# Designing a minibinder against a Curtobacterium NTF2 family protein

Our target was a nuclear transport factor 2 (NTF2) family protein from Curtobacterium. The site combined a helix with neighbouring strands and loops, and offered a mixture of aromatic, aliphatic and charged side chains.

The target sequence: MTDAAVTRSTLPWAVDWSLNRTNAGDVQSVLETFAPGATVTHDGVELRNEIIGEFVQSPWFIAGYIHVPIRHWLRENDRWQVIVDMSGRHEDLRAEAGPFLFDFRLGPSGRITDLIITARSDSAAQTT

The starting binder, 63 residues long: RRRRRVKLSRRTRRRIERSLRRNRGVIARGDRFFDERGRELSLDELPPSAAPLAYILLRAEEA

The two are predicted to dock like this:
Amino acid sequence: MTDAAVTRSTLPWAVDWSLNRTNAGDVQSVLETFAPGATVTHDGVELRNEIIGEFVQSPWFIAGYIHVPIRHWLRENDRWQVIVDMSGRHEDLRAEAGPFLFDFRLGPSGRITDLIITARSDSAAQTT
Amino acid sequence: RRRRRVKLSRRTRRRIERSLRRNRGVIARGDRFFDERGRELSLDELPPSAAPLAYILLRAEEA
Repeated sequence: MTDAAVTRSTLPWAVDWSLNRTNAGDVQSVLETFAPGATVTHDGVELRNEIIGEFVQSPWFIAGYIHVPIRHWLRENDRWQVIVDMSGRHEDLRAEAGPFLFDFRLGPSGRITDLIITARSDSAAQTT
Repeated sequence: RRRRRVKLSRRTRRRIERSLRRNRGVIARGDRFFDERGRELSLDELPPSAAPLAYILLRAEEA
């Protein structure tokens, strides 16, 4: 995936922008990367509609931690898996164990239709 | 000045509560949170990975 912006990130716009805008604290821009009817699944709980807005605004997601993408893979034409490390934004925040897997599925518009977030320790316990 | 609360179905609320307890050791009772030993936790005291679901419970209208 290399065009005029060659040697740049290979992540699709919606994936890259959602992480970038999360780190900027820009809730509106994060929400704009989601397609209508999108879902976010966190710790096995599927969230929809305005509840996604509350998820994005939570202390974990936008206010408390910097999301650092470490590695990524394209599994299918529309499914991108990203290992995201969480770094405390403020000096007193607890570091959470391990990185997380952000599993993005994109729709025809290039926006996120499904995002599944799995903690590494929890994902090892739950995926089996 | 509060933002408008969101509606949660009873099923989704119960799934959140179960997930918090099972995955994070956080027990939700109404708008309060406790650890497994019964100590009350503020949102800042929760495991960071529990905060998104706990926050949703605080922002929701009872189903």

Every structure and outcome here was computed, and none was measured.

At the start, the binder's second helix lay across the site, its first helix reached target D43, and its first strand rested against the target helix. Each trial mutated the best binder so far, which we'll call the current lead.

1. We began with R to T at position 24 and I to V at position 56. R24 had formed salt bridges with target D43 and D122, while I56 sat against target L47, I51, E54 and F55. Introduced into the binder, the pair gave a predicted affinity that was severely compromised. No reliable pose emerged. Lost charge pairing or a less well filled hydrophobic patch could have been responsible.

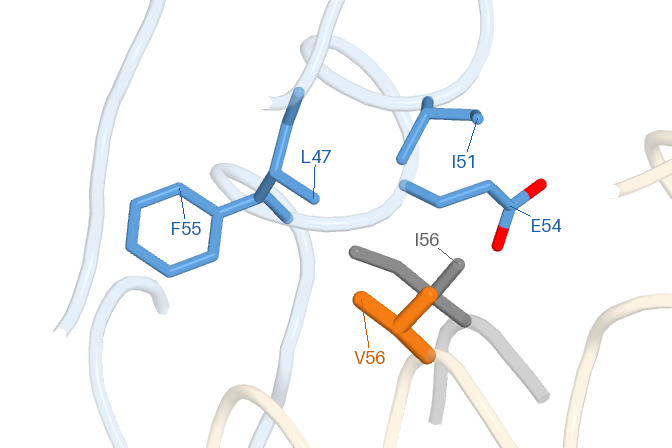
I to V at binder position 56 beside target L47, I51, E54 and F55, with the old side chain gray, the new one orange and target residues blue. The close-ups each come from a single predicted structure, whose polar contacts are dashed; the text goes by what most predictions agree on, which may be fewer bonds.

2. Let's talk about A to S at position 51 and P to A at position 52. Both old residues touched target W60, and the proline also met H42 and F55. The mutations helped predicted binding, and this became the current lead. S51 only grazed target P59 and W60, A52 kept F55 and W60, and binder V6 picked up target I51. Alanine may have suited the helix better than proline, though neither mutation was tested alone.

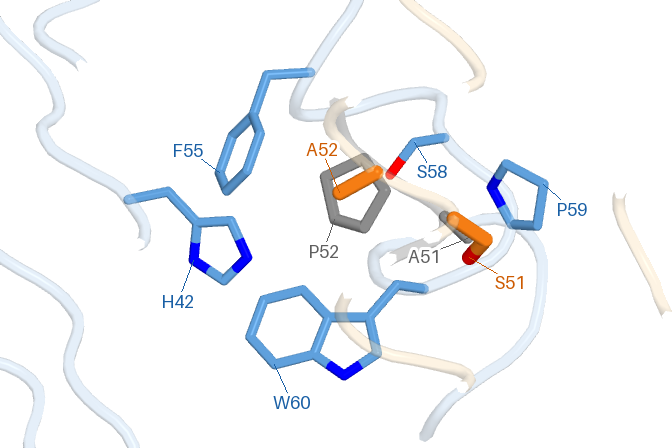
P to A at binder position 52 and A to S at 51, with target H42, F55, P59 and W60.

3. Next came R to T at position 3, R to K at position 24 and P to R at position 48. On the target, R3 had bonded with E54 and Q57, R24 paired with D43, and P48 leaned on Y65 and E96. With these made, binding was expected to be much poorer. K24 kept its salt bridge and R48 reached target Y65, A97 and the E96 backbone, but T3 found no lasting partner and binder S49 lost target W60. The losses apparently outweighed the gains.

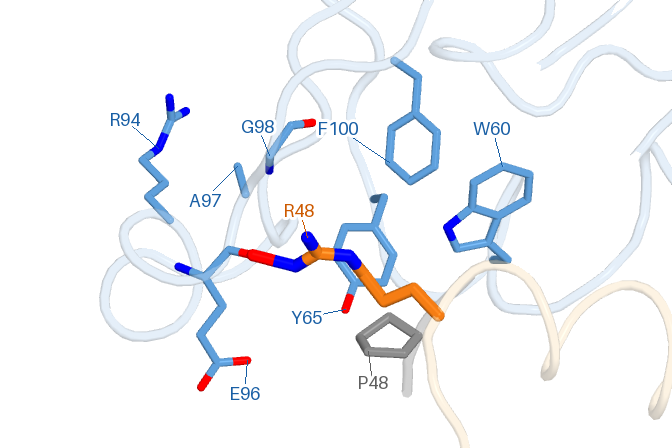
P to R at binder position 48, with target Y65, E96 and A97.

4. This trial combined R to Y at position 24, E to D at position 45 and L to N at position 53. R24 had paired with target D43, E45 had no regular partner, and L53 nestled against target H42, V45 and L47. What they did to modelled binding was weaken it greatly. The binder could not be placed with confidence. A polar asparagine facing hydrophobic side chains was one plausible cause.

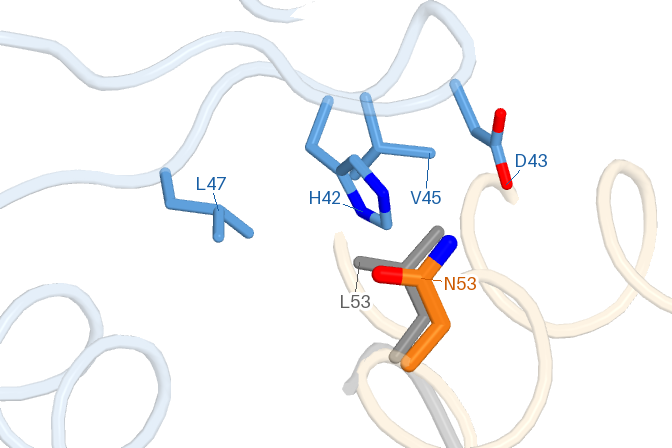
L to N at binder position 53, with target H42, V45 and L47.

5. Then came R to G at position 3, which had engaged target E54 and Q57, and P to R at position 48, which had touched target Y65 and E96. Together they gave a computed affinity that was compromised. R48 gained a salt bridge to target E96, but G3 made no stable contact and binder V6 lost target I51. As in trial 3, losing either the arginine or the rigid proline might have been to blame.

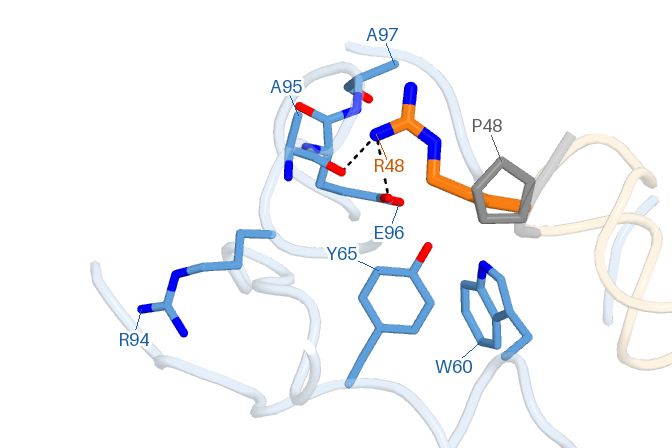
P to R at binder position 48, with target Y65, A95, E96 and A97.

6. Let's take A to R at position 52, L to E at position 53 and R to I at position 59. On the target, A52 had touched F55 and W60, L53 covered H42, V45 and L47, and R59 paired with E54. The trio badly hurt predicted binding, leaving no trustworthy pose. It probably forced two charges into a largely nonpolar surface while removing a salt bridge.

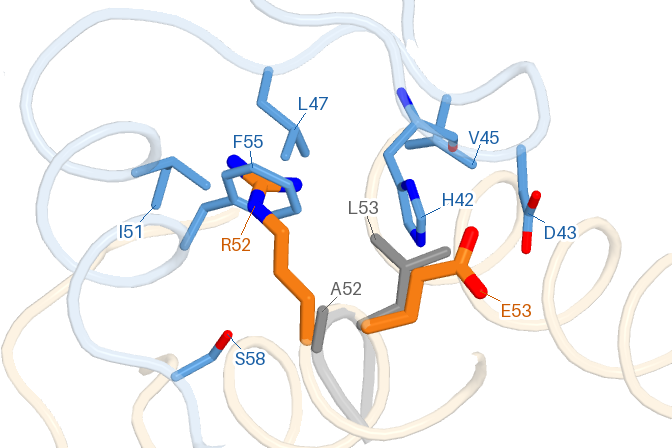
A to R at binder position 52 and L to E at 53, laid onto the earlier design's pose, with target H42, V45, L47 and F55.

7. The next pair was R to Q at position 3 and Y to H at position 55. R3 had bonded with target E54 and Q57, and Y55 lay over target E54, S58 and P59. With both made, binding was predicted to be poorer. H55 kept S58 and P59 and hydrogen bonded to E54, whereas Q3 held on to nothing. The new bonds seemingly could not repay a lost charge and a smaller ring.

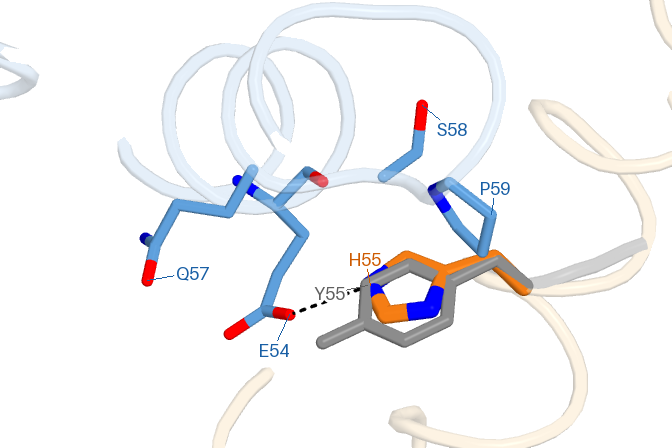
Y to H at binder position 55, with target E54, Q57, S58 and P59.

8. Here we had V to L at position 6, R to H at position 24 and S to A at position 49. On the target, V6 had touched E50, I51 and E54, R24 paired with D43, and S49 met W60 and F100 and made a backbone hydrogen bond with H42. What these did to predicted binding was strengthen it, and all three entered the current lead. L6 kept the same neighbours, H24 hydrogen bonded to D43, and A49 retained H42 and F100. Binder L43 and D44 gained target W60, and P48 gained target R94, although binder R3, A52 and L53 lost target Q57, W60 and L47, respectively. The interface may have settled differently, but no single mutation could be credited.

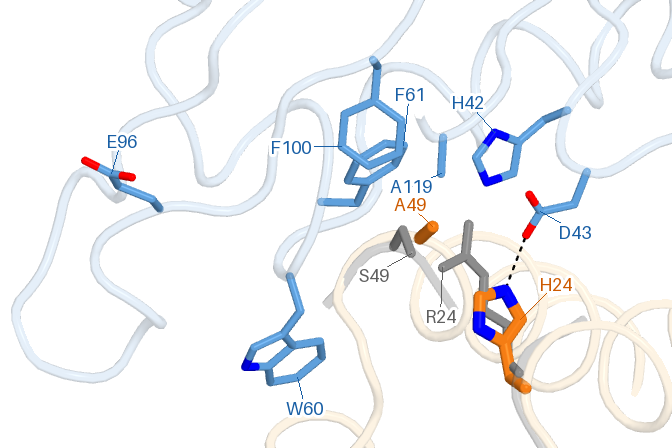
S to A at binder position 49 and R to H at 24, with target H42, D43, W60 and F100.

9. Next were R to A at position 15, which had brushed target V45, and H to P at position 24, which had bonded to target D43. Once introduced, they left the predicted affinity sharply reduced. A15 settled against V45, but P24 lost contact. Binder S19 and N23 gave up their bonds to the D43 backbone, although S19 and R22 found other bonds to that residue. Proline probably distorted the first helix.

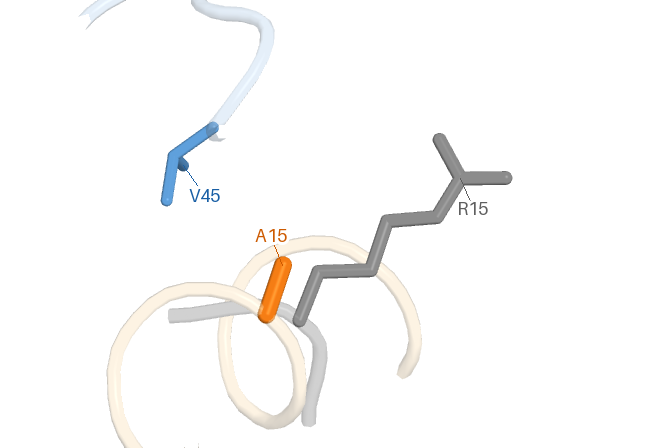
R to A at binder position 15, with target V45.

10. Let's turn to P to G at position 48 and A to E at position 49. P48 had sat among target F61, Y65, R94 and A97, and A49 met target H42 and F100. The pair hurt modelled binding greatly. G48 merely skimmed target W60 and E96, E49 came close to the like charge of target D43, and binder L43, D44 and S51 lost interactions with W60. Lost packing and charge repulsion were both plausible causes.

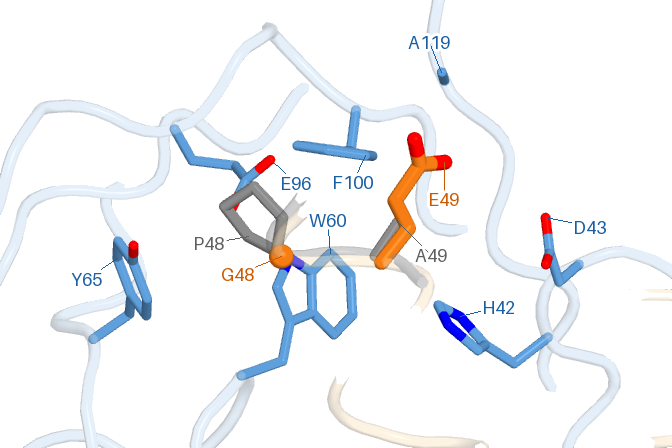
A to E at binder position 49 and P to G at 48, with target H42, D43, W60, Y65 and F100.

11. This trial made L to P at position 6 and R to Y at position 59. L6 had touched target E50, I51 and E54, and R59 formed a salt bridge with E54. With these changes, binding was expected to be far poorer. P6 kept the same neighbours, while Y59 hardly reached E54. The missing salt bridge may have mattered, as may a proline in a strand.

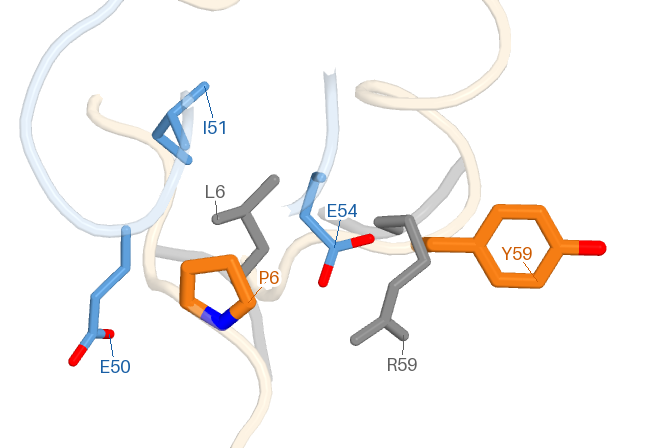
L to P at binder position 6 and R to Y at 59, with target E50, I51 and E54.

12. Then came L to W at position 6, beside target E50, I51 and E54, and N to M at position 23, which had bonded to the target's D43 backbone. Their effect on predicted binding was to weaken it. W6 added a hydrogen bond to E54, but M23 only rested against D43. Binder I16 lost target V45, and binder L43 and D44 lost target W60. The lost polar bond or the added bulk could have shifted the fit.

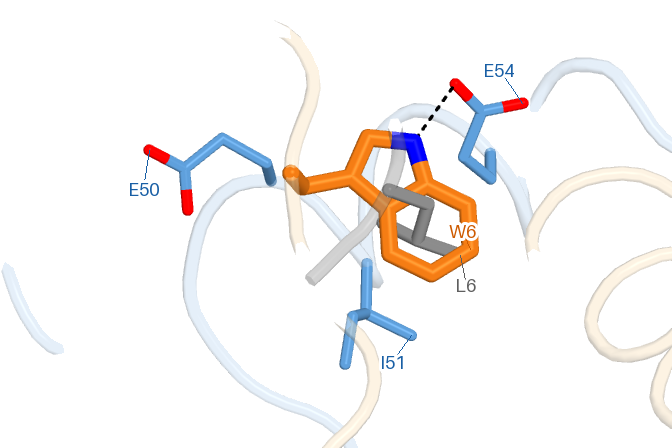
L to W at binder position 6, with target E50, I51 and E54.

13. Next we had I to V at position 16, which had touched target V45, and R to Y at position 59, the partner of target E54. In the binder, they gave a computed affinity that was heavily compromised, with no dependable pose. Taken with trial 11, this cast suspicion on losing R59, without isolating it.

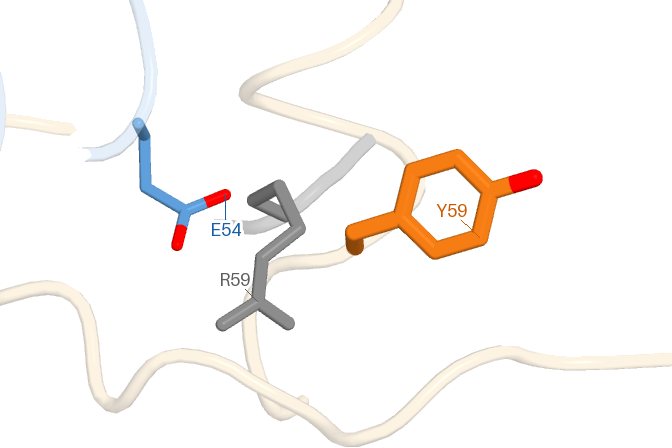
R to Y at binder position 59, with target E54.

14. Let's consider two loop mutations, L to M at position 43 and L to Q at position 46. L43 had rested on target W60, and L46 only brushed target R94. They hurt predicted binding severely. Both contacts persisted, and only binder D44 lost its hold on W60, so the contacts did not explain a drop this large.

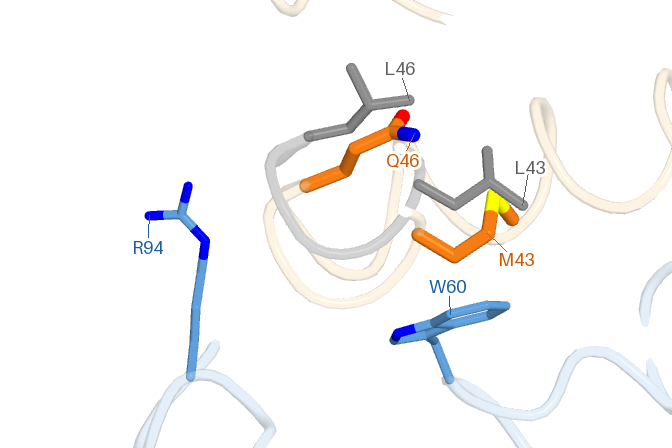
L to M at binder position 43 and L to Q at 46, with target W60 and R94.

15. This trial paired L to V at position 6 with D to S at position 44. L6 had touched target E50, I51 and E54, and D44 lay against target W60. With both made, binding was predicted to be better, and this became the current lead. The contacts were unchanged and offered no explanation. Perhaps valine suited the strand, or a neutral serine sat more comfortably beside tryptophan.

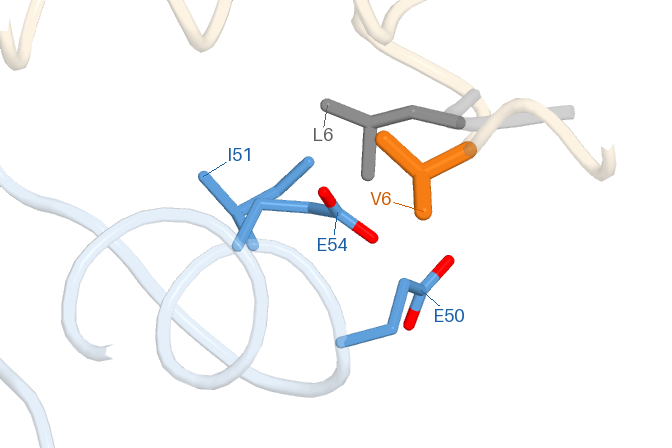
L to V at binder position 6, with target E50, I51 and E54.

16. Then came A to L at position 52 and R to H at position 59. A52 had sat against target F55 and F61, and R59 paired with target E54. What the pair did to modelled binding was weaken it drastically. No convincing pose remained. Leucine may have crowded the aromatic rings, and a short, mostly neutral histidine was unlikely to preserve the salt bridge.

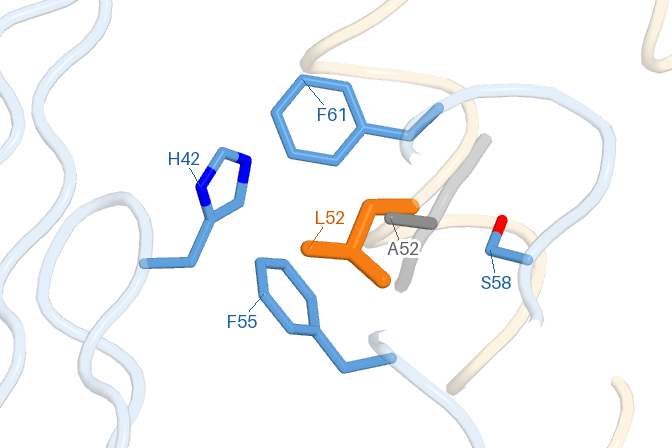
A to L at binder position 52, with target H42, F55, S58 and F61.

17. Here we had R to K at position 2, I to L at position 16 and Y to R at position 55. R2 had no lasting contact, I16 touched target V45, and Y55 covered target S58 and P59. Introduced together, they gave a much lower predicted affinity. The pose was uncertain, but losing the ring against P59 or reshaping the V45 contact could have contributed.

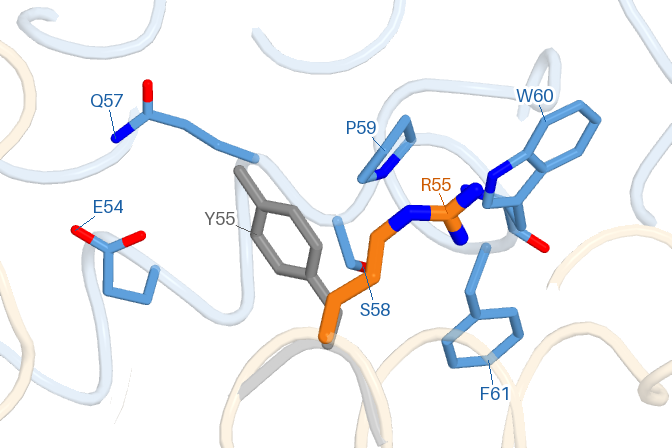
Y to R at binder position 55, laid onto the earlier design's pose, with target E54, Q57, S58 and P59.

The best design overall came from trial 15: RRRRRVKLSRRTRRRIERSLRRNHGVIARGDRFFDERGRELSLSELPPAASALAYILLRAEEA

It carried R to H at position 24, D to S at 44, S to A at 49, A to S at 51 and P to A at 52, with position 6 back to valine. Its interface was modelled with confidence, and its predicted binding was far better than at the start.

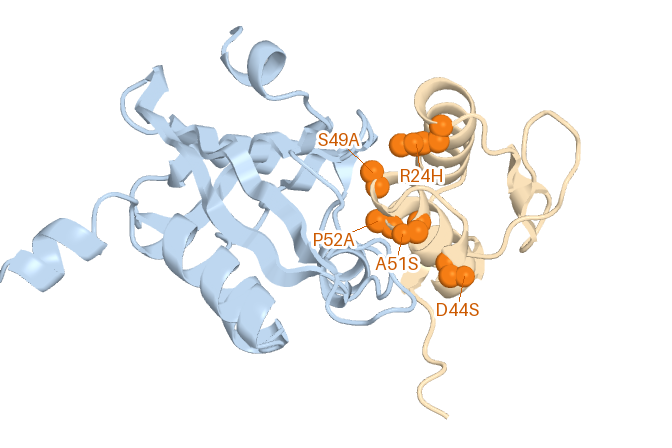
The final complex, with the target pale blue, the binder pale orange and side chains that differ from the start as orange spheres.

So what did this target want? Mutations always came in groups, so each preference was an inference. Along the binder's second helix, the predictions favored proline at 48 against target F61, Y65, R94 and A97, and small side chains at 49, 51 and 52 among the target's aromatic rings. They favored hydrophobic L53 and I56 over target V45, L47, I51 and F55, tyrosine at 55 over target P59, and arginine at 59 opposite target E54.

Around that helix, they favored aliphatic residues at binder positions 6 and 16, hydrogen bond donors at 19, 23 and 24 facing target D43, and leucine and serine at 43 and 44 beside target W60. Every variant replacing binder R3 fared worse, although it made no steady contact in the final model. The predictions argued against charge or bulk at 49 and 52, polar residues at 53, proline at 6 or 24, and giving up P48 or R59.